Scientist: The target is a nucleotidyltransferase-like protein from Schleiferia thermophila.

Target sequence: MIFGISYSIPEVILKLSEINESTALLAGKYHDVQYLCSFFKVKVLYLVGSAARAQHQQGEDFDFLVDFTENNPDERAKLLIALKNQLNSLFNIHIDLYEINDPEVEQPIHHKSEKILIYRK

Starting nanobody, numbered sequentially along the chain: QVQLQESGGGLVQAGGSLRLSCAASGTTISTRNMGWYRQAPGKEREFVATISDDGNAYYADSVKGRFTISRDNAKNTVYLQMNSLKPEDTAVYYCAVKEVRGGFTHYWGQGTQVTVSS

Computed backbone of the complex, before any changes:
């Protein structure tokens, strides 16, 4: 479990930069991701999936879980689509983006060893 | 229960083409990201291509311009068109679906052998 230990954000960036070119791109675009999260009312953003397990292969999609400060479900759905599109454009890689409380992902993914904190408001 | 069944592998000479198919059951691929991976003898399984639920495709650098992933939602089937095949493309090819429940892990088919002779 490579990312199950509580790392500071600079340590996460360093470790991501060492896996492959795709995760190095994510690490290099870290400040752009911070800007997008602020712009789209993100409360918290986690990296999950193969990248969080340090098993990511170059060219694979990135998987994220997000929580927004917006309480209206219809407005959150619009923010989700917009953020997904901007992250996809930023990396030119497919982005899977789900809300933290999406019933499809809720159960096992909330285990902290399966996610890396990328942004917190 | 999700099942993925690959077909279309075989022996082909370098420069040739093959089309792999992956028939899915127990899930509806129209709402899923689907992918192809391959494993050559003595190597780790490597990413080849993915197609998102909205139809956007992404490829490993080693296959860009030669391989095309596509889907037919009505047949619940994903395809990999492989052109300009090289001996280094020799591998067992696996279809994959990302299982959102369980931490975004892949569910795999049994694989189909592709052998490219020089």
């Amino acid at each position: 479990m490579i990312f199950g230990i509580s790392y500071s954000i600079p340590e996460v960036i360093l470790k991501l930069s060492e896996i492959n070119e795709s995760t190095a791109l994510l690490a290099g675009k870290y400040h752009d991701v911070q800007y997008l999260c602020s712009f789209f009312k993100v409360k918290v953003l986690y990296l999950v999936g193969s990248a969080a397990r340090a098993q990511h292969q170059q060219g694979e999609d990135f998987d994220f879980l997000v929580d927004f400060t917006e309480n209206n479900p219809d407005e959150r759905a619009k923010l989700l689509i917009a953020l997904k599109n901007q992250l996809n454009s930023l990396f030119n890689i497919h982005i899977d983006l789900y809300e933290i409380n999406d019933p499809e992902v809720e159960q096992p993914i909330h285990h902290k060893s399966e996610k890396i904190l990328i942004y917190r408001k | 229960q999700v099942q993925l069944q690959e077909s279309g592998g075989g022996l082909v000479q370098a420069g040739g083409s093959l089309r792999l198919s992956c028939a899915a059951s127990g899930t509806t691929i129209s709402t899923r990201n689907m992918g192809w991976y391959r494993q050559a003898p003595g190597k780790e399984r490597e990413f080849v291509a993915t197609i998102s639920d909205d139809g956007n495709a992404y490829y490993a650098d080693s296959v860009k311009g030669r391989f095309t992933i596509s889907r037919d939602n009505a047949k619940n089937t994903v395809y990999l068109q492989m052109n300009s095949l090289k001996p280094e493309d020799t591998a067992v090819y696996y279809c994959a679906v990302k299982e959102v429940r369980g931490g975004f892990t892949h569910y795999w088919g049994q694989g189909t052998q592709v052998t490219v002779s020089s």

Colleague: Everything said here about structures and binding comes from computational prediction rather than measurement.

Scientist: The first trial is S52->D + R101->N, in the nanobody's CDR2 and CDR3. What happens?

Colleague: The predicted effect is neutral. Neither the start nor this more negatively charged variant has a reliably placed binding mode, so the start remains the running best.

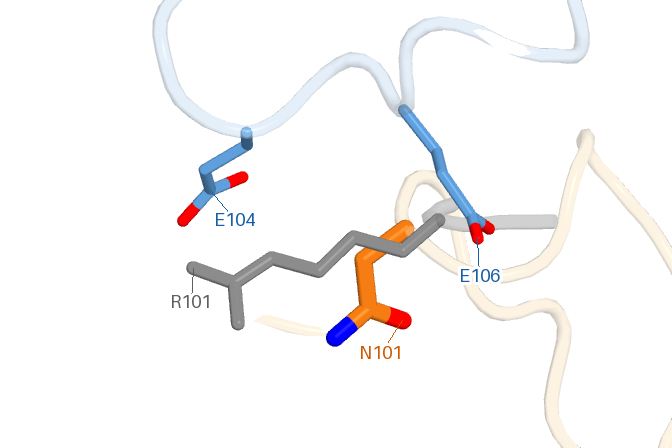
R101->N near target E104 and E106, with the old side chain gray, the new one orange and target residues blue. Here and below, any dashes link polar atoms that lie close in one sampled model; some don't hold up in repeat predictions, and the text doesn't count them.

Scientist: What about Y58->K + G103->S + F104->Y?

Colleague: That is disfavored by the calculation. CDR2 gains a charge and CDR3 two hydroxyls, but the docking stays too uncertain to say why.

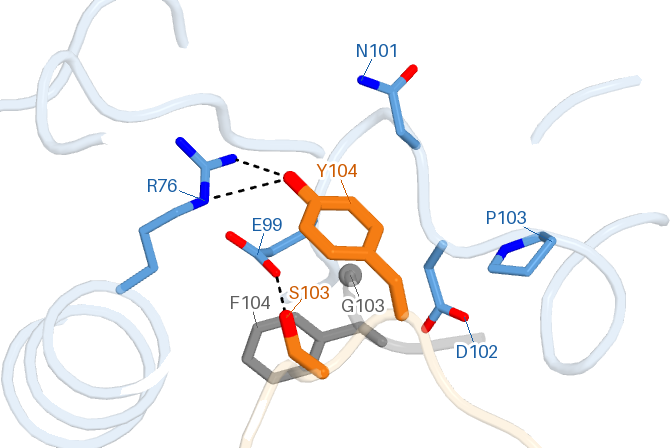
F104->Y and G103->S near target R76, E99 and D102, with the old binder laid onto the new pose.

Scientist: And R32->Y, in CDR1?

Colleague: It is predicted to diminish binding. Losing the positive charge may matter, though there are no dependable contacts to confirm that.

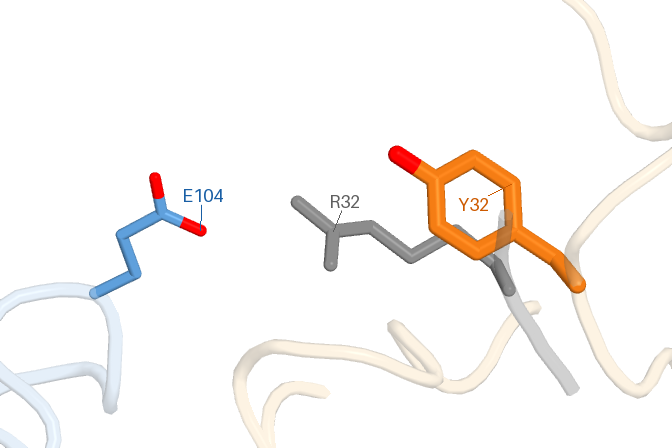
R32->Y near target E104.

Scientist: How does R101->H fare?

Colleague: It is predicted to be tolerated, without gain. Replacing this CDR3 arginine with a mostly uncharged ring leaves the binding mode unresolved.

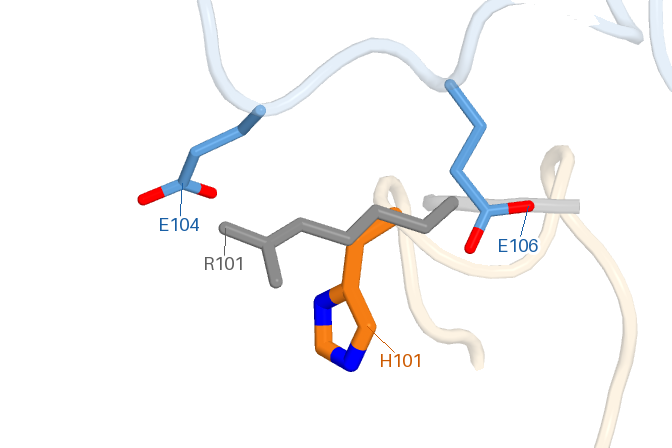
R101->H near target E104 and E106.

Scientist: And next door, G102->F?

Colleague: The computed outcome is about unchanged. An aromatic ring in place of flexible glycine doesn't settle the nanobody on the target.

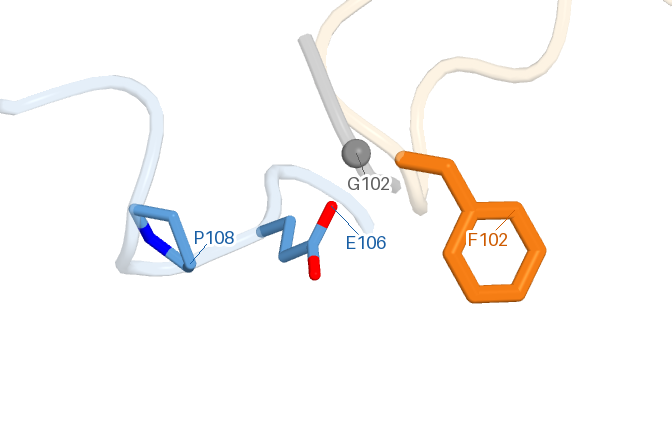
G102->F near target E106 and P108.

Scientist: What does N33->Y + R101->K do?

Colleague: The predicted effect is negative. CDR1 gains bulk while CDR3 keeps its charge, but without a trustworthy pose neither mutation can be blamed.

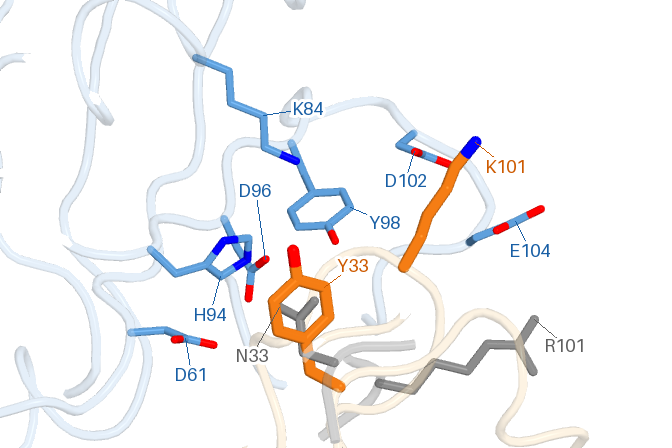
N33->Y and R101->K near target D61, D96, Y98 and E104.

Scientist: How about Y58->L + T105->Q?

Colleague: The pair is computed to be unfavorable. CDR2 loses an aromatic ring and CDR3 gains a longer amide, with no firm contacts to interpret.

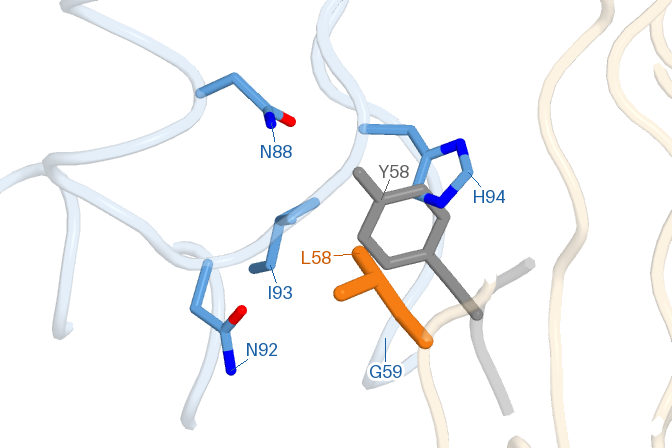
Y58->L near target N88, I93 and H94.

Scientist: And N33->R + K98->N?

Colleague: That is predicted to be damaging. It moves a positive charge from CDR3 to CDR1, and the placement remains uncertain. The start is still the running best.

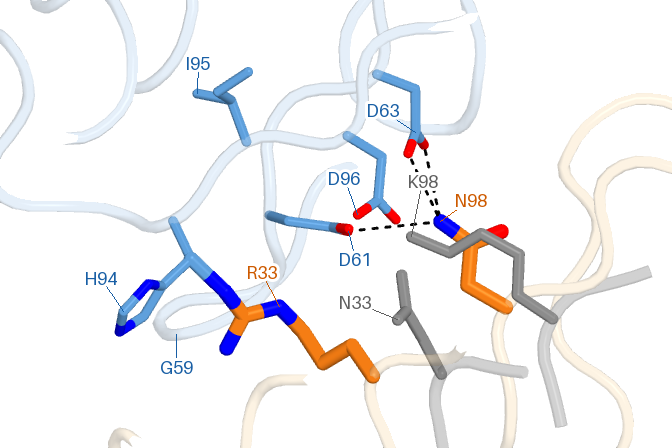
N33->R and K98->N near target D61, D63 and D96.

Scientist: What comes of G102->R + T105->R, in CDR3?

Colleague: The pair is predicted to boost binding and becomes the running best. A well-defined pose now appears. Binder R105 forms a salt bridge with target E114 and lies against target R53 despite their like charges, while binder R102 only grazes target E106. The salt bridge may anchor the loop, although the two mutations aren't separated.

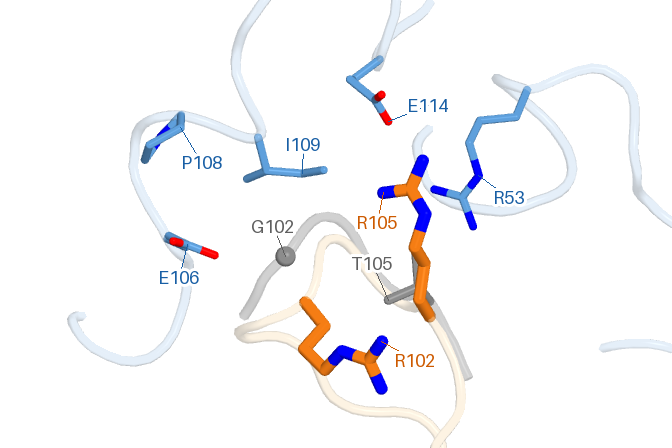
T105->R and G102->R near target R53, E106 and E114.

Scientist: On that background, what about Y58->G?

Colleague: It is favored by the calculation and carried forward. The CDR2 tyrosine hydrogen-bonds to target N88 and rests against I93 and H94, whereas glycine merely brushes target G59. Those lost contacts don't explain the gain; perhaps removing the ring lets the nanobody sit more comfortably.

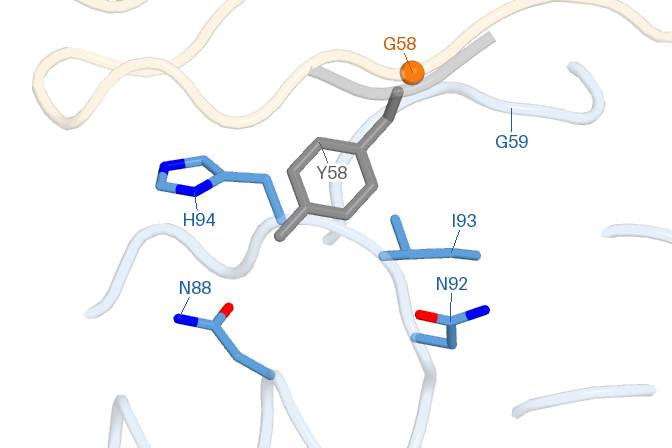
Y58->G near target G59, N88, I93 and H94.

Scientist: And S52->I + F104->Y?

Colleague: The predicted effect is strongly negative. Isoleucine contacts target H94 as serine does. Binder F104 nestles among target V48, D63, L65, Y98 and I109; tyrosine loses Y98 but adds a backbone hydrogen bond to target R53. Elsewhere, binder N56 gains contact with target H94, while framework D61 lets go of target Q58. The hydroxyl may suit that largely hydrophobic pocket poorly, but the isoleucine could also be responsible.

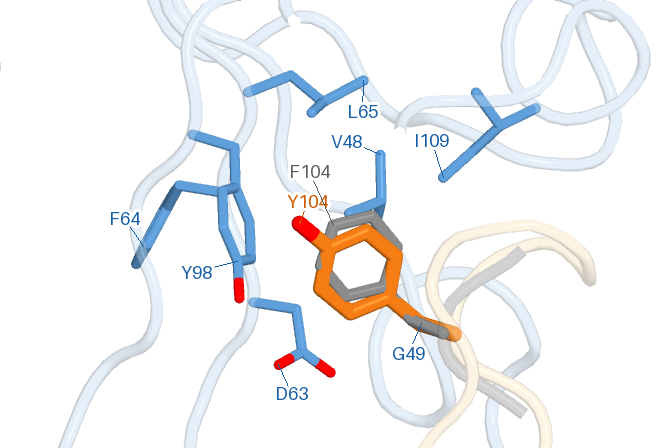
F104->Y near target V48, D63, L65, Y98 and I109.

Scientist: What happens with V100->Q + R105->Q?

Colleague: The calculation disfavors it. Binder V100 sits against target Y98, E104 and V105; glutamine keeps V105 and hydrogen-bonds to Y98 and the E106 backbone. Binder Q105 still lies on target R53, without the like charge, but gives up the E114 salt bridge. That loss plausibly outweighs the new bonds.

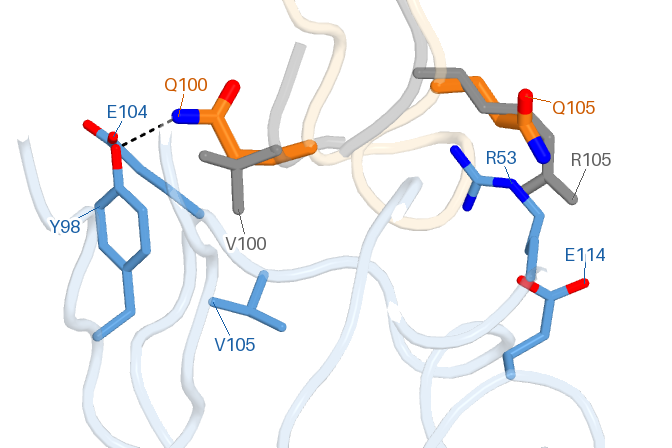
V100->Q and R105->Q near target R53, Y98, V105 and E114.

Scientist: And N33->D + R102->Q?

Colleague: This is predicted to diminish binding. Binder N33 hydrogen-bonds to target D96, whereas aspartate puts a negative charge beside both D96 and target D61. That repulsion probably costs more than binder Q102 gains from a backbone hydrogen bond to target E106.

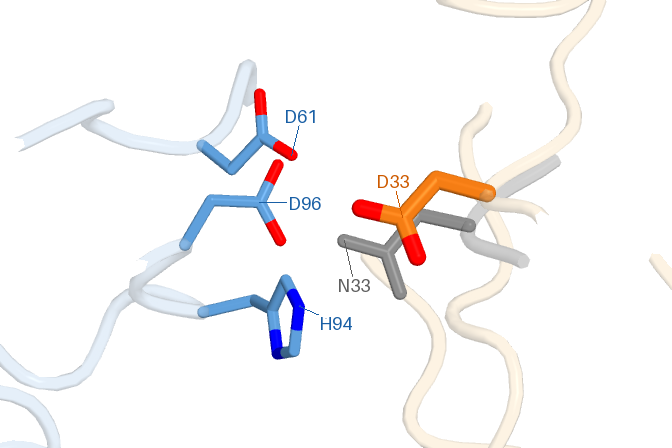
N33->D near target D61, H94 and D96.

Scientist: How does S52->H + N56->S turn out, in CDR2?

Colleague: It is predicted to be advantageous and becomes the running best. Histidine keeps serine's contact with target H94 and adds a hydrogen bond to target D61. Binder S56 lightly touches H94, where asparagine has no stable contact, and binder F104 gains a backbone hydrogen bond to target R53. A longer hydrogen-bond donor may suit this acidic patch, though the credit can't be divided.

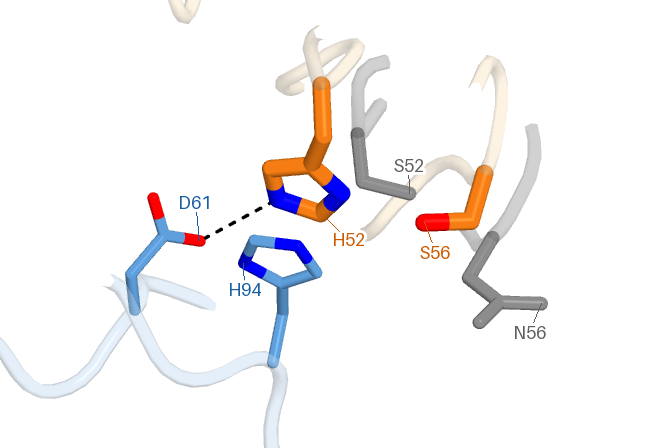
S52->H and N56->S near target D61 and H94.

Scientist: What about G103->V + F104->Y?

Colleague: The predicted effect is negative. Valine loses glycine's backbone hydrogen bond to target R53. Tyrosine loses its own bond to R53 and leaves target D63, L65 and Y98, keeping V48 and I109 and reaching G49 and E114. Binder R101 and R102 gain contacts with target E106, but V100 loses target V105. The loop seems to shift, partly unseating the ring.

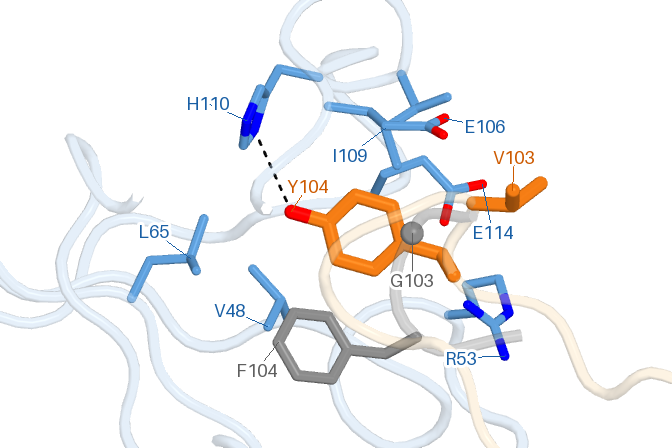
F104->Y and G103->V near target V48, R53, L65, I109 and E114.

Scientist: And E99->F + V100->P + R102->N?

Colleague: Together they are computed to be favorable and are kept. Binder position 99 has no lasting target contact before or after. Proline retains valine's packing against target Y98 and V105, and adds E104 and a backbone-to-backbone hydrogen bond with E106. Binder N102 also makes a backbone hydrogen bond to E106, where arginine has no steady partner. Binder K98 loses its salt bridge to target D96, and F104 its bond to R53. Proline may stiffen CDR3 in a useful shape, but no mutation is isolated.

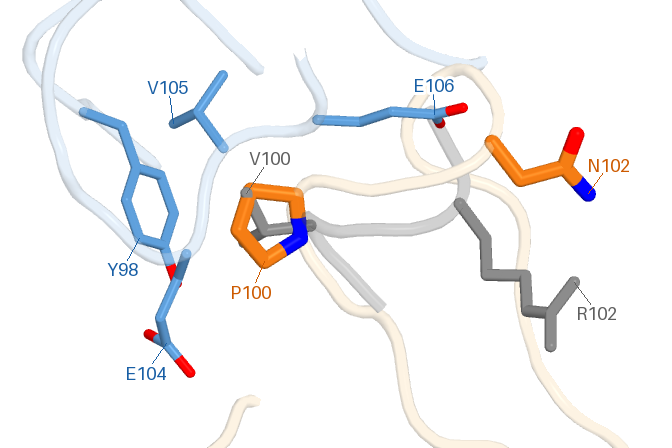
V100->P and R102->N near target Y98, E104, V105 and E106.

Scientist: Which design is best overall?

Colleague: That last one, which is predicted to bind far better than the start and has a confidently modelled interface. It carries S52->H + N56->S + Y58->G + E99->F + V100->P + G102->N + T105->R.

Its sequence is: QVQLQESGGGLVQAGGSLRLSCAASGTTISTRNMGWYRQAPGKEREFVATIHDDGSAGYADSVKGRFTISRDNAKNTVYLQMNSLKPEDTAVYYCAVKFPRNGFRHYWGQGTQVTVSS

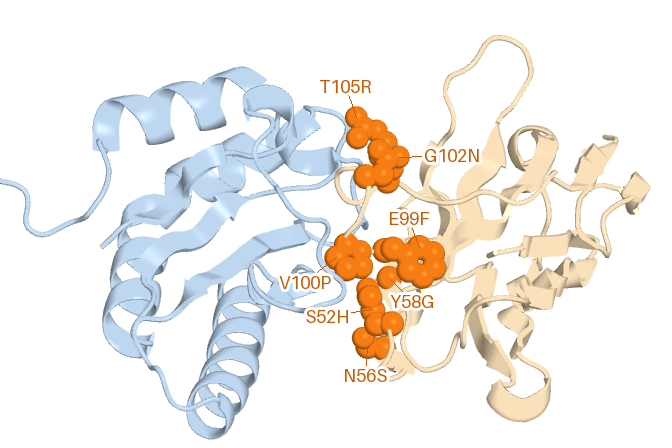
The whole final complex, with the target pale blue, the binder pale orange and side chains that differ from the start as orange spheres.

Scientist: So what does this target want from a binder?

Colleague: The predictions favor an interface centered on CDR3. Binder F104 fills the pocket of target V48, G49, D63, L65 and Y98, and compact, nonpolar P100 covers target Y98 and V105. Binder P100 and N102 hold target E106 through backbone hydrogen bonds, as G103 holds R53.

Around that core, they favor positive side chains facing target acids: R105 with E114, K98 with D61 and D63, and R32 with E104. Neutral polar residues complete the edge, with binder N33 bonding to target D61, H52 and S56 meeting target H94, and glycine preferred to tyrosine at 58. Framework Y37, R45, F47 and D61 grip the target loop from Q57 to E60.

The predictions argue against tyrosine at binder position 32. They also suggest avoiding an acid at 33, a branched side chain at 103, tyrosine at 104 and loss of the charge at 105, although each of those appears only alongside other mutations.